# Editing a minibinder against a single-stranded DNA-binding protein

The target is a single-stranded DNA-binding protein from a Chloroflexota bacterium, possibly just one domain of it. The site spans strands, adjoining loops and a neighboring helical surface.

Target sequence: MHQPINQVRLRGFLTEPARLFVSRSGQPRLTFRLEVWIDDTNLPPKKPAGVDYFSVVAFGSQFVGLATDLVRGREVSVAGRLRSRDLDTAAQQVVTEVVAQEITVLETRAQAQRERSLQMVLN

Starting minibinder: DEEKEKKIKELKELLIAIEKVAENNREYLEEPPEESDEETIKEHKEHLEEYEEASEILRKLLKELLA

All structures and binding effects described here come from computation, not measurement.

The binder starts with helix 1 against the target's Ser25, Pro28, Ser61, Val64 and Thr68. Helix 2 runs along target Pro17, Arg19, Leu20, Val22 and Ser25 and also meets Arg72. Each candidate is made from, and compared with, the best design so far, called the template.

## 1. K7Y+E50R

Binder Lys7, in helix 1, hydrogen-bonds to the backbone of target Ser25, while Glu50, in helix 2, forms a salt bridge with target Arg19. What does K7Y+E50R do?

Predicted binding is reduced. Tyr7 keeps the hydrogen bond, but Arg50 lies against the like-charged target Arg19. Replacing attraction with repulsion is the likely cost, although the paired edits cannot be separated.

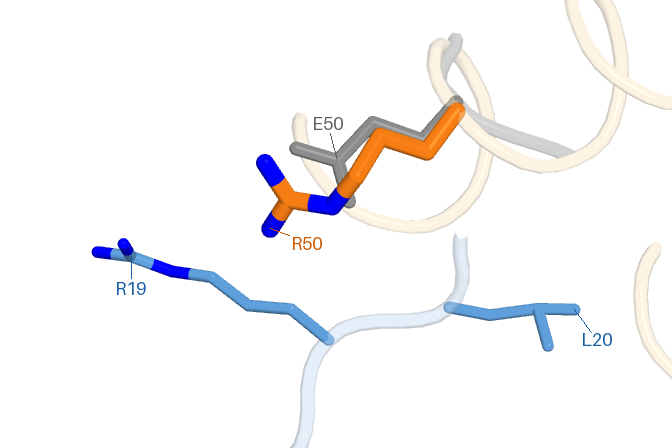
E50R near target Arg19 and Leu20, with the old binder overlaid on the new pose; the old side chain is gray, the new one orange and target residues blue. In every panel, a dashed line is a polar contact in that particular model; some don't hold up in repeat predictions, and the text doesn't count them.

## 2. E43S

In helix 2, binder Glu43 rests on target Pro17 and makes a salt bridge with Arg72. How does a small, uncharged serine fare here?

The edit is predicted to be deleterious. Ser43 only grazes target Glu16 and Pro17, and binder Glu39 also loses its bridge to Arg72. Serine probably lacks the reach and charge that suit this patch.

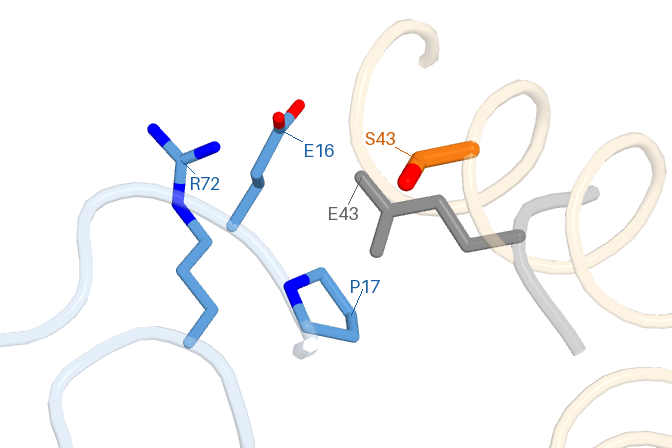
E43S with target Glu16, Pro17 and Arg72.

## 3. E50V

What happens when binder Glu50, the salt-bridge partner of target Arg19, becomes a hydrophobic valine?

Predicted binding is greatly reduced. The binder cannot be placed reliably, so its new contacts are unknown. Losing the acid plausibly contributes, but does not by itself explain the size of the drop.

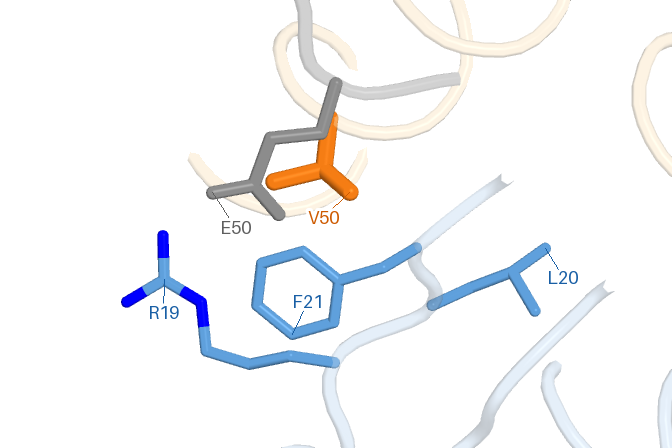
E50V with target Arg19, Leu20 and Phe21.

## 4. L14I+E43W

Binder Leu14, in helix 1, sits against target Pro28, Ser61 and Val64, and binder Glu43 engages Pro17 and Arg72. What follows from L14I+E43W?

The pair is predicted to be deleterious. Ile14 retains Pro28 and Ser61 but loses Val64. Trp43 lies against target Glu16 and Arg19, and the salt bridges to Arg72 disappear. Either isoleucine's different branching or the missing acid could be responsible.

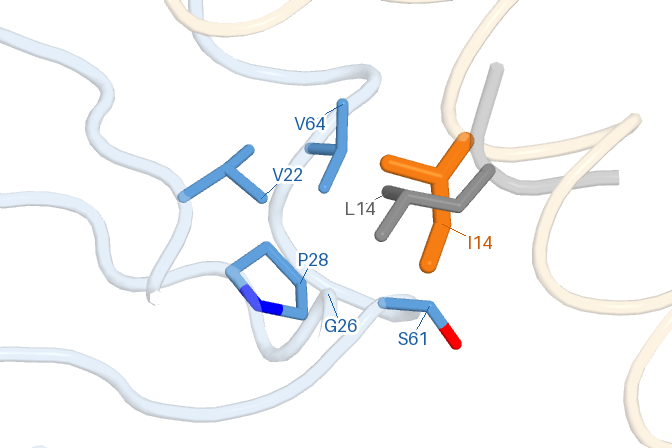
L14I with target Val22, Gly26, Pro28, Ser61 and Val64.

## 5. E50K

Binder Glu50 pairs with target Arg19 in the template. How does a flexible, positively charged lysine compare?

With lysine, predicted binding is reduced. Lys50 finds no stable partner and the binder shifts: its Leu14 moves from target Pro28 to Val22, and its Lys7 loses the hydrogen bond to Ser25. Reversing the charge probably removes an attraction that helps position the binder.

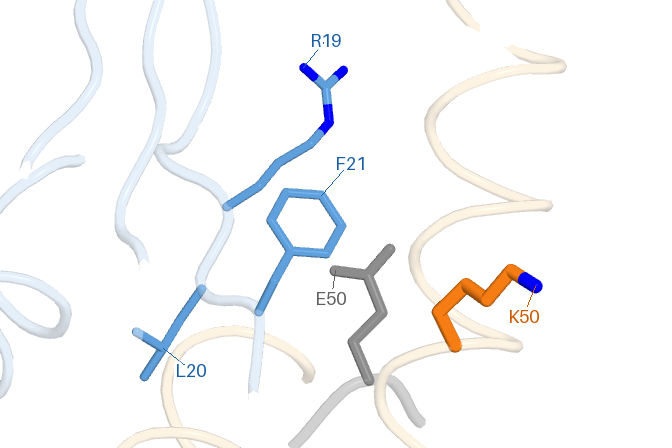
E50K with target Arg19, Leu20 and Phe21.

## 6. E50P

What is the effect of proline in place of binder Glu50, where helix 2 bridges to target Arg19?

Proline is predicted to be deleterious. Pro50 merely brushes target Leu20, and the salt bridge is gone. Proline can also distort a helix, but the missing negative charge is what all the replacements here so far share.

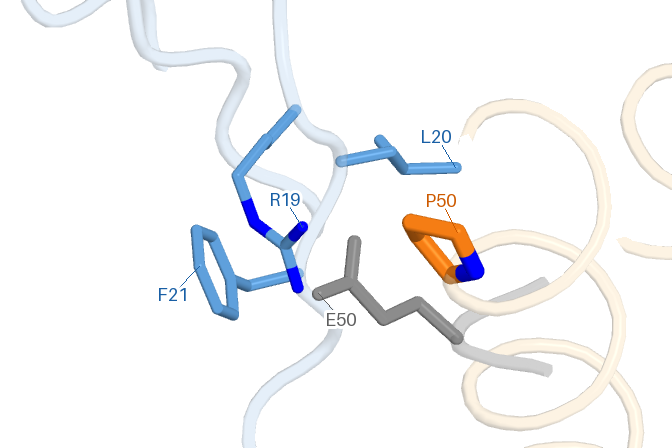
E50P with target Arg19, Leu20 and Phe21.

## 7. L11M

Binder Leu11, in helix 1, makes only glancing contact with target Gly26. Does a change to methionine matter?

It does: predicted binding is reduced. No dependable arrangement of the complex emerges, so contacts cannot explain why this conservative edit carries a cost.

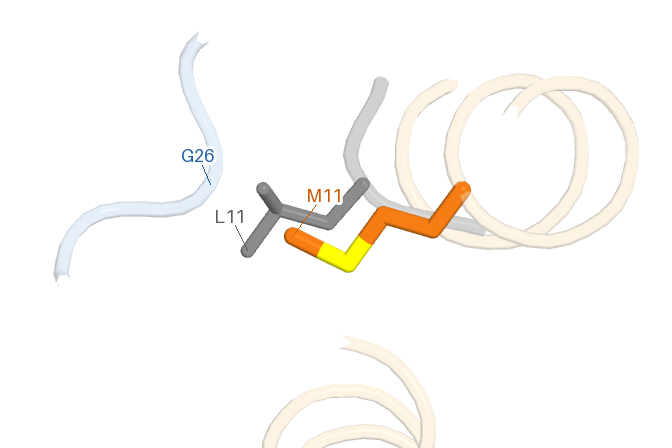
L11M with target Gly26.

## 8. L14M+E43D+S55E

Binder Leu14 touches target Pro28, Ser61 and Val64, binder Glu43 meets Pro17 and Arg72, and Ser55 in helix 2 has no lasting target contact. How does L14M+E43D+S55E fare?

Together the edits are predicted to be deleterious. Asp43 preserves the Pro17 contact and the salt bridge, and Glu55 gains no partner. Met14 loses Val64, and binder Lys7 loses its backbone hydrogen bond. A poorer fit of helix 1 is plausible, but no single edit can be blamed.

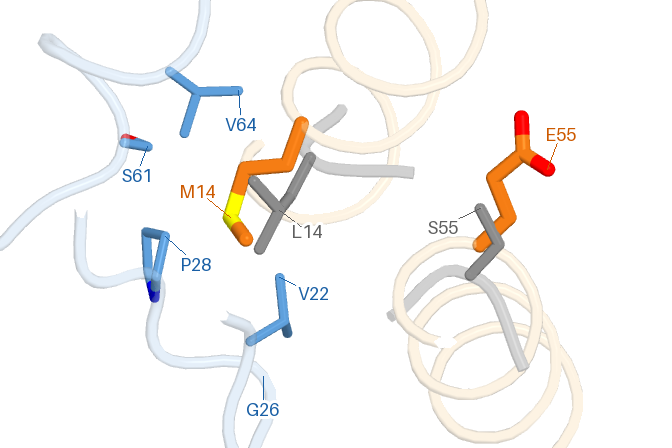
L14M+S55E with target Val22, Gly26, Pro28, Ser61 and Val64.

## 9. K7N+E39W

Binder Lys7 bonds to the backbone of target Ser25, and Glu39, early in helix 2, forms a salt bridge with target Arg72. What comes of K7N+E39W?

Predicted binding is sharply reduced, and the modelled complex is too uncertain to read. Asparagine may be too short or tryptophan too bulky, but there are no reliable contacts to support either idea.

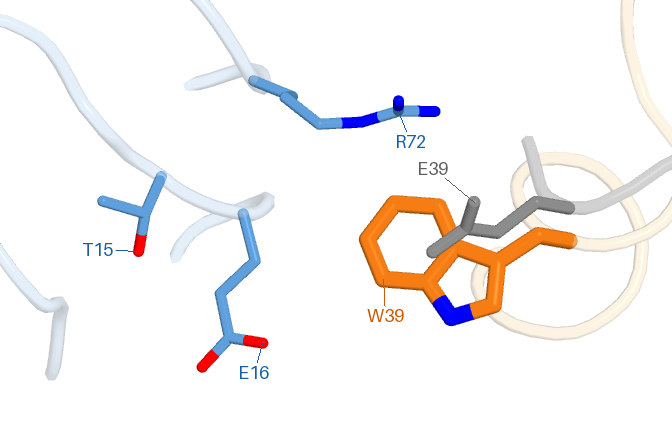
E39W with target Thr15, Glu16 and Arg72.

## 10. E50D

The template is still the starting design, with binder Glu50 paired to target Arg19. What if this side chain is shortened to aspartate?

Predicted binding is improved, and E50D enters the template. Asp50 keeps the salt bridge, while binder Asn24 loses contact with target Thr68. Aspartate is the only replacement so far to retain the negative charge, which suggests that Arg19 favors an acid. Its advantage over glutamate may come from lower flexibility, though the contacts do not show this.

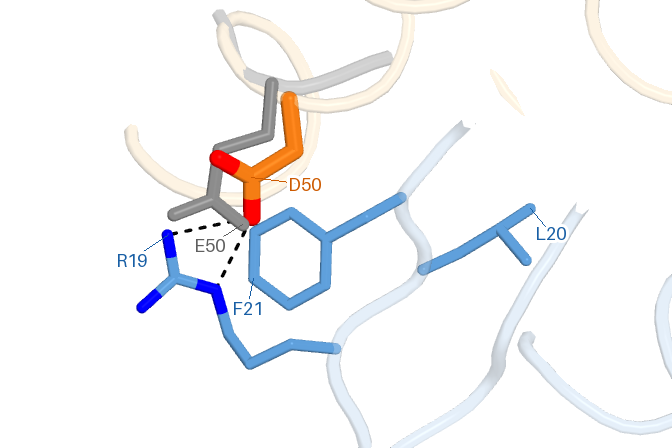
E50D with target Arg19, Leu20 and Phe21.

## 11. A54I+L58F

Binder Ala54 and Leu58, a turn apart in helix 2, both lie against target Val22. What does enlarging them through A54I+L58F do?

The combination is predicted to be strongly deleterious, leaving no trustworthy placement of the binder. The helix may sit too close to the target strand to accept the added bulk, although either edit alone could be the cause.

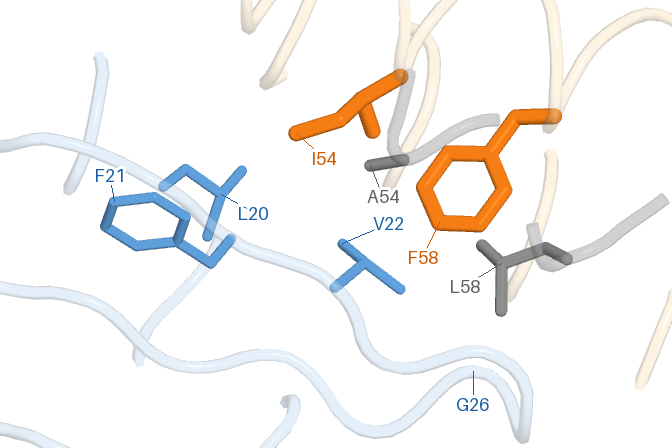
A54I+L58F with target Leu20, Phe21, Val22 and Gly26.

## 12. Y28M+H47A

Binder Tyr28, in helix 1, has no consistent target contact. In the current template, His47 in helix 2 touches target Pro17 and hydrogen-bonds to the Ala18 backbone. How does Y28M+H47A compare?

This pair is predicted to be beneficial, and both edits are carried forward. Neither new residue holds a steady contact, but binder Glu39 and Glu43 now press against target Arg72, and binder Asp50 against Arg19. Removing bulky rings may let the acids settle closer to their partners, with each edit's share unknown.

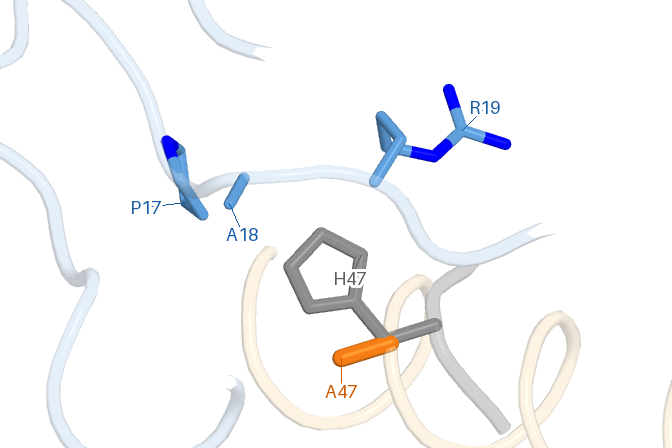
H47A with target Pro17, Ala18 and Arg19.

## 13. V21Y+S36M+H44Y

Binder Val21, in helix 1, touches target Thr68, whereas Ser36 in the binder's loop and His44 in helix 2 lack regular target partners. What results from V21Y+S36M+H44Y?

Predicted binding is improved, and this candidate becomes the template. Tyr21 spreads across target Leu20, Ala67 and Thr68 and hydrogen-bonds to the Val64 backbone. Binder Leu14 trades contact with Ser61 for Val64, while Met36 and Tyr44 make no stable contact. Tyr21, offering both a broad ring and a hydroxyl, is the likeliest contributor, but it is not tested alone.

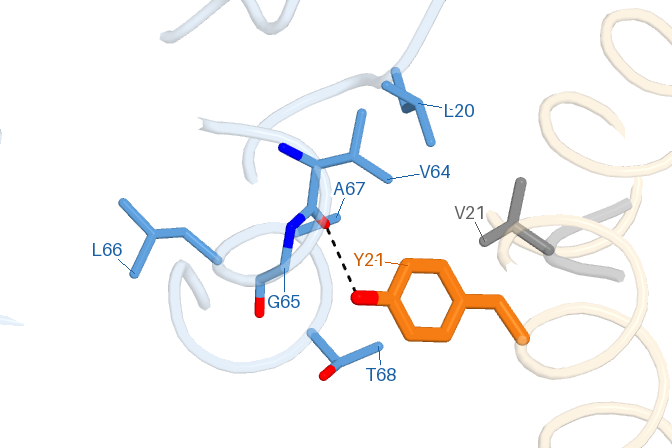
V21Y with target Leu20, Val64, Gly65, Leu66, Ala67 and Thr68.

## 14. Y51L+L58M

In helix 2, binder Tyr51 rests on target Leu20, and binder Leu58 on Val22. What is the effect of Y51L+L58M?

Predicted binding is reduced. Both new residues keep those partners, but binder Tyr21 loses its hydrogen bond and binder Glu43 comes near the like-charged target Glu16. Altered side-chain shapes may therefore disturb the fit elsewhere, even where local contacts survive.

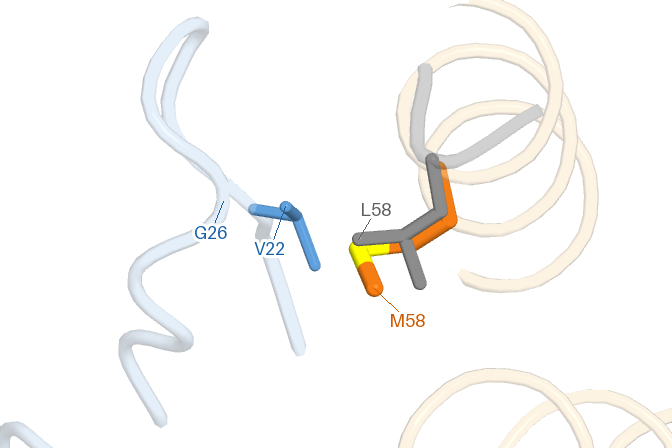
L58M with target Val22 and Gly26.

## 15. E39K

Binder Glu39 lies against target Arg72 and forms a salt bridge with it. What happens when lysine reverses its charge?

The edit is predicted to be roughly neutral, and the template keeps Glu39. Lys39 still touches Arg72 despite their like charges. This bridge appears dispensable, perhaps because binder Glu43 also pairs with Arg72.

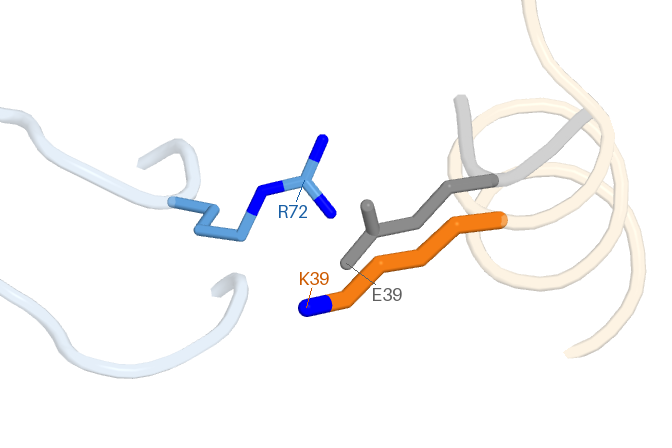
E39K with target Arg72.

## 16. M28F+D50Y

In the current template, binder Met28 touches target Leu122, and binder Asp50 bridges to Arg19. How do the aromatic side chains of M28F+D50Y fare?

They are predicted to be strongly deleterious. The binder shifts, bringing Phe28 onto target Glu16, Pro17 and Arg72. Tyr50 meets target Phe21 and hydrogen-bonds to the Val22 backbone, but the Arg19 bridge is lost. The new contacts apparently fail to compensate, consistent with a preference for an acid at position 50, although M28F may contribute.

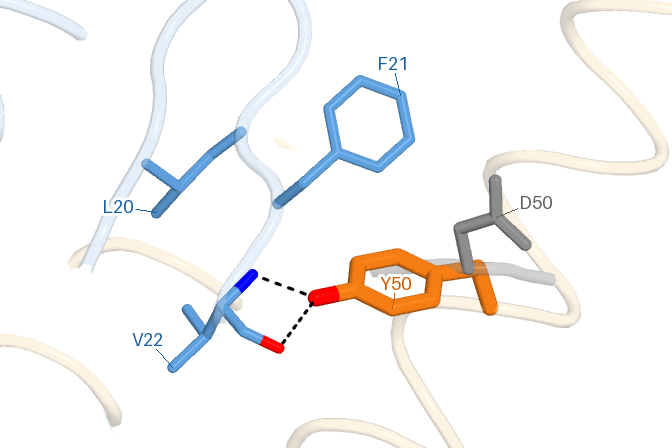
D50Y with target Leu20, Phe21 and Val22, the old binder overlaid on the new pose.

## What the predictions favor

The best design is candidate 13, which carries V21Y+Y28M+S36M+H44Y+H47A+E50D. Its predicted binding is greatly improved over the start, and its interface is modelled with confidence.

Final sequence: DEEKEKKIKELKELLIAIEKYAENNREMLEEPPEEMDEETIKEYKEALEDYEEASEILRKLLKELLA

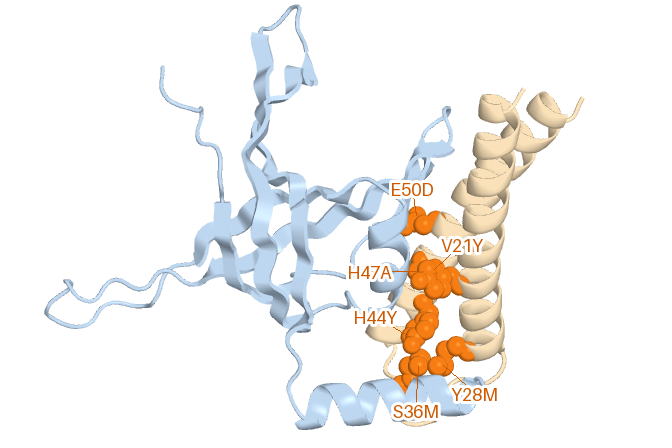
The final complex, with the target pale blue, the binder pale orange and side chains that differ from the start as orange spheres.

The predictions most clearly favor an acid at binder position 50, facing target Arg19, with aspartate ahead of glutamate. They also favor glutamate at position 43, beside target Pro17 and Arg72. Position 39 accepts either glutamate or lysine, so salt bridges are not equally valuable.

Along helix 1, the favored design places Lys7 at the target's Ser25 backbone, Leu11 on Gly26, Leu14 on Pro28 and Val64, Ile18 on Leu20, and Met28 on Leu122. Its Tyr21 spans target Leu20, Ala67 and Thr68 while bonding to the Val64 backbone. Along helix 2, it has a small Ala47, Tyr51 on target Leu20, and Ala54, Ile57 and Leu58 around target Val22. Many of these residues are tested only in combination, and the isoleucines not at all.

The predictions argue against removing the acid at binder position 43 or 50 and against methionine at 11. More tentatively, they disfavor reshaping the binder's Leu14, replacing Tyr51 and Leu58 together, or adding bulk opposite target Val22.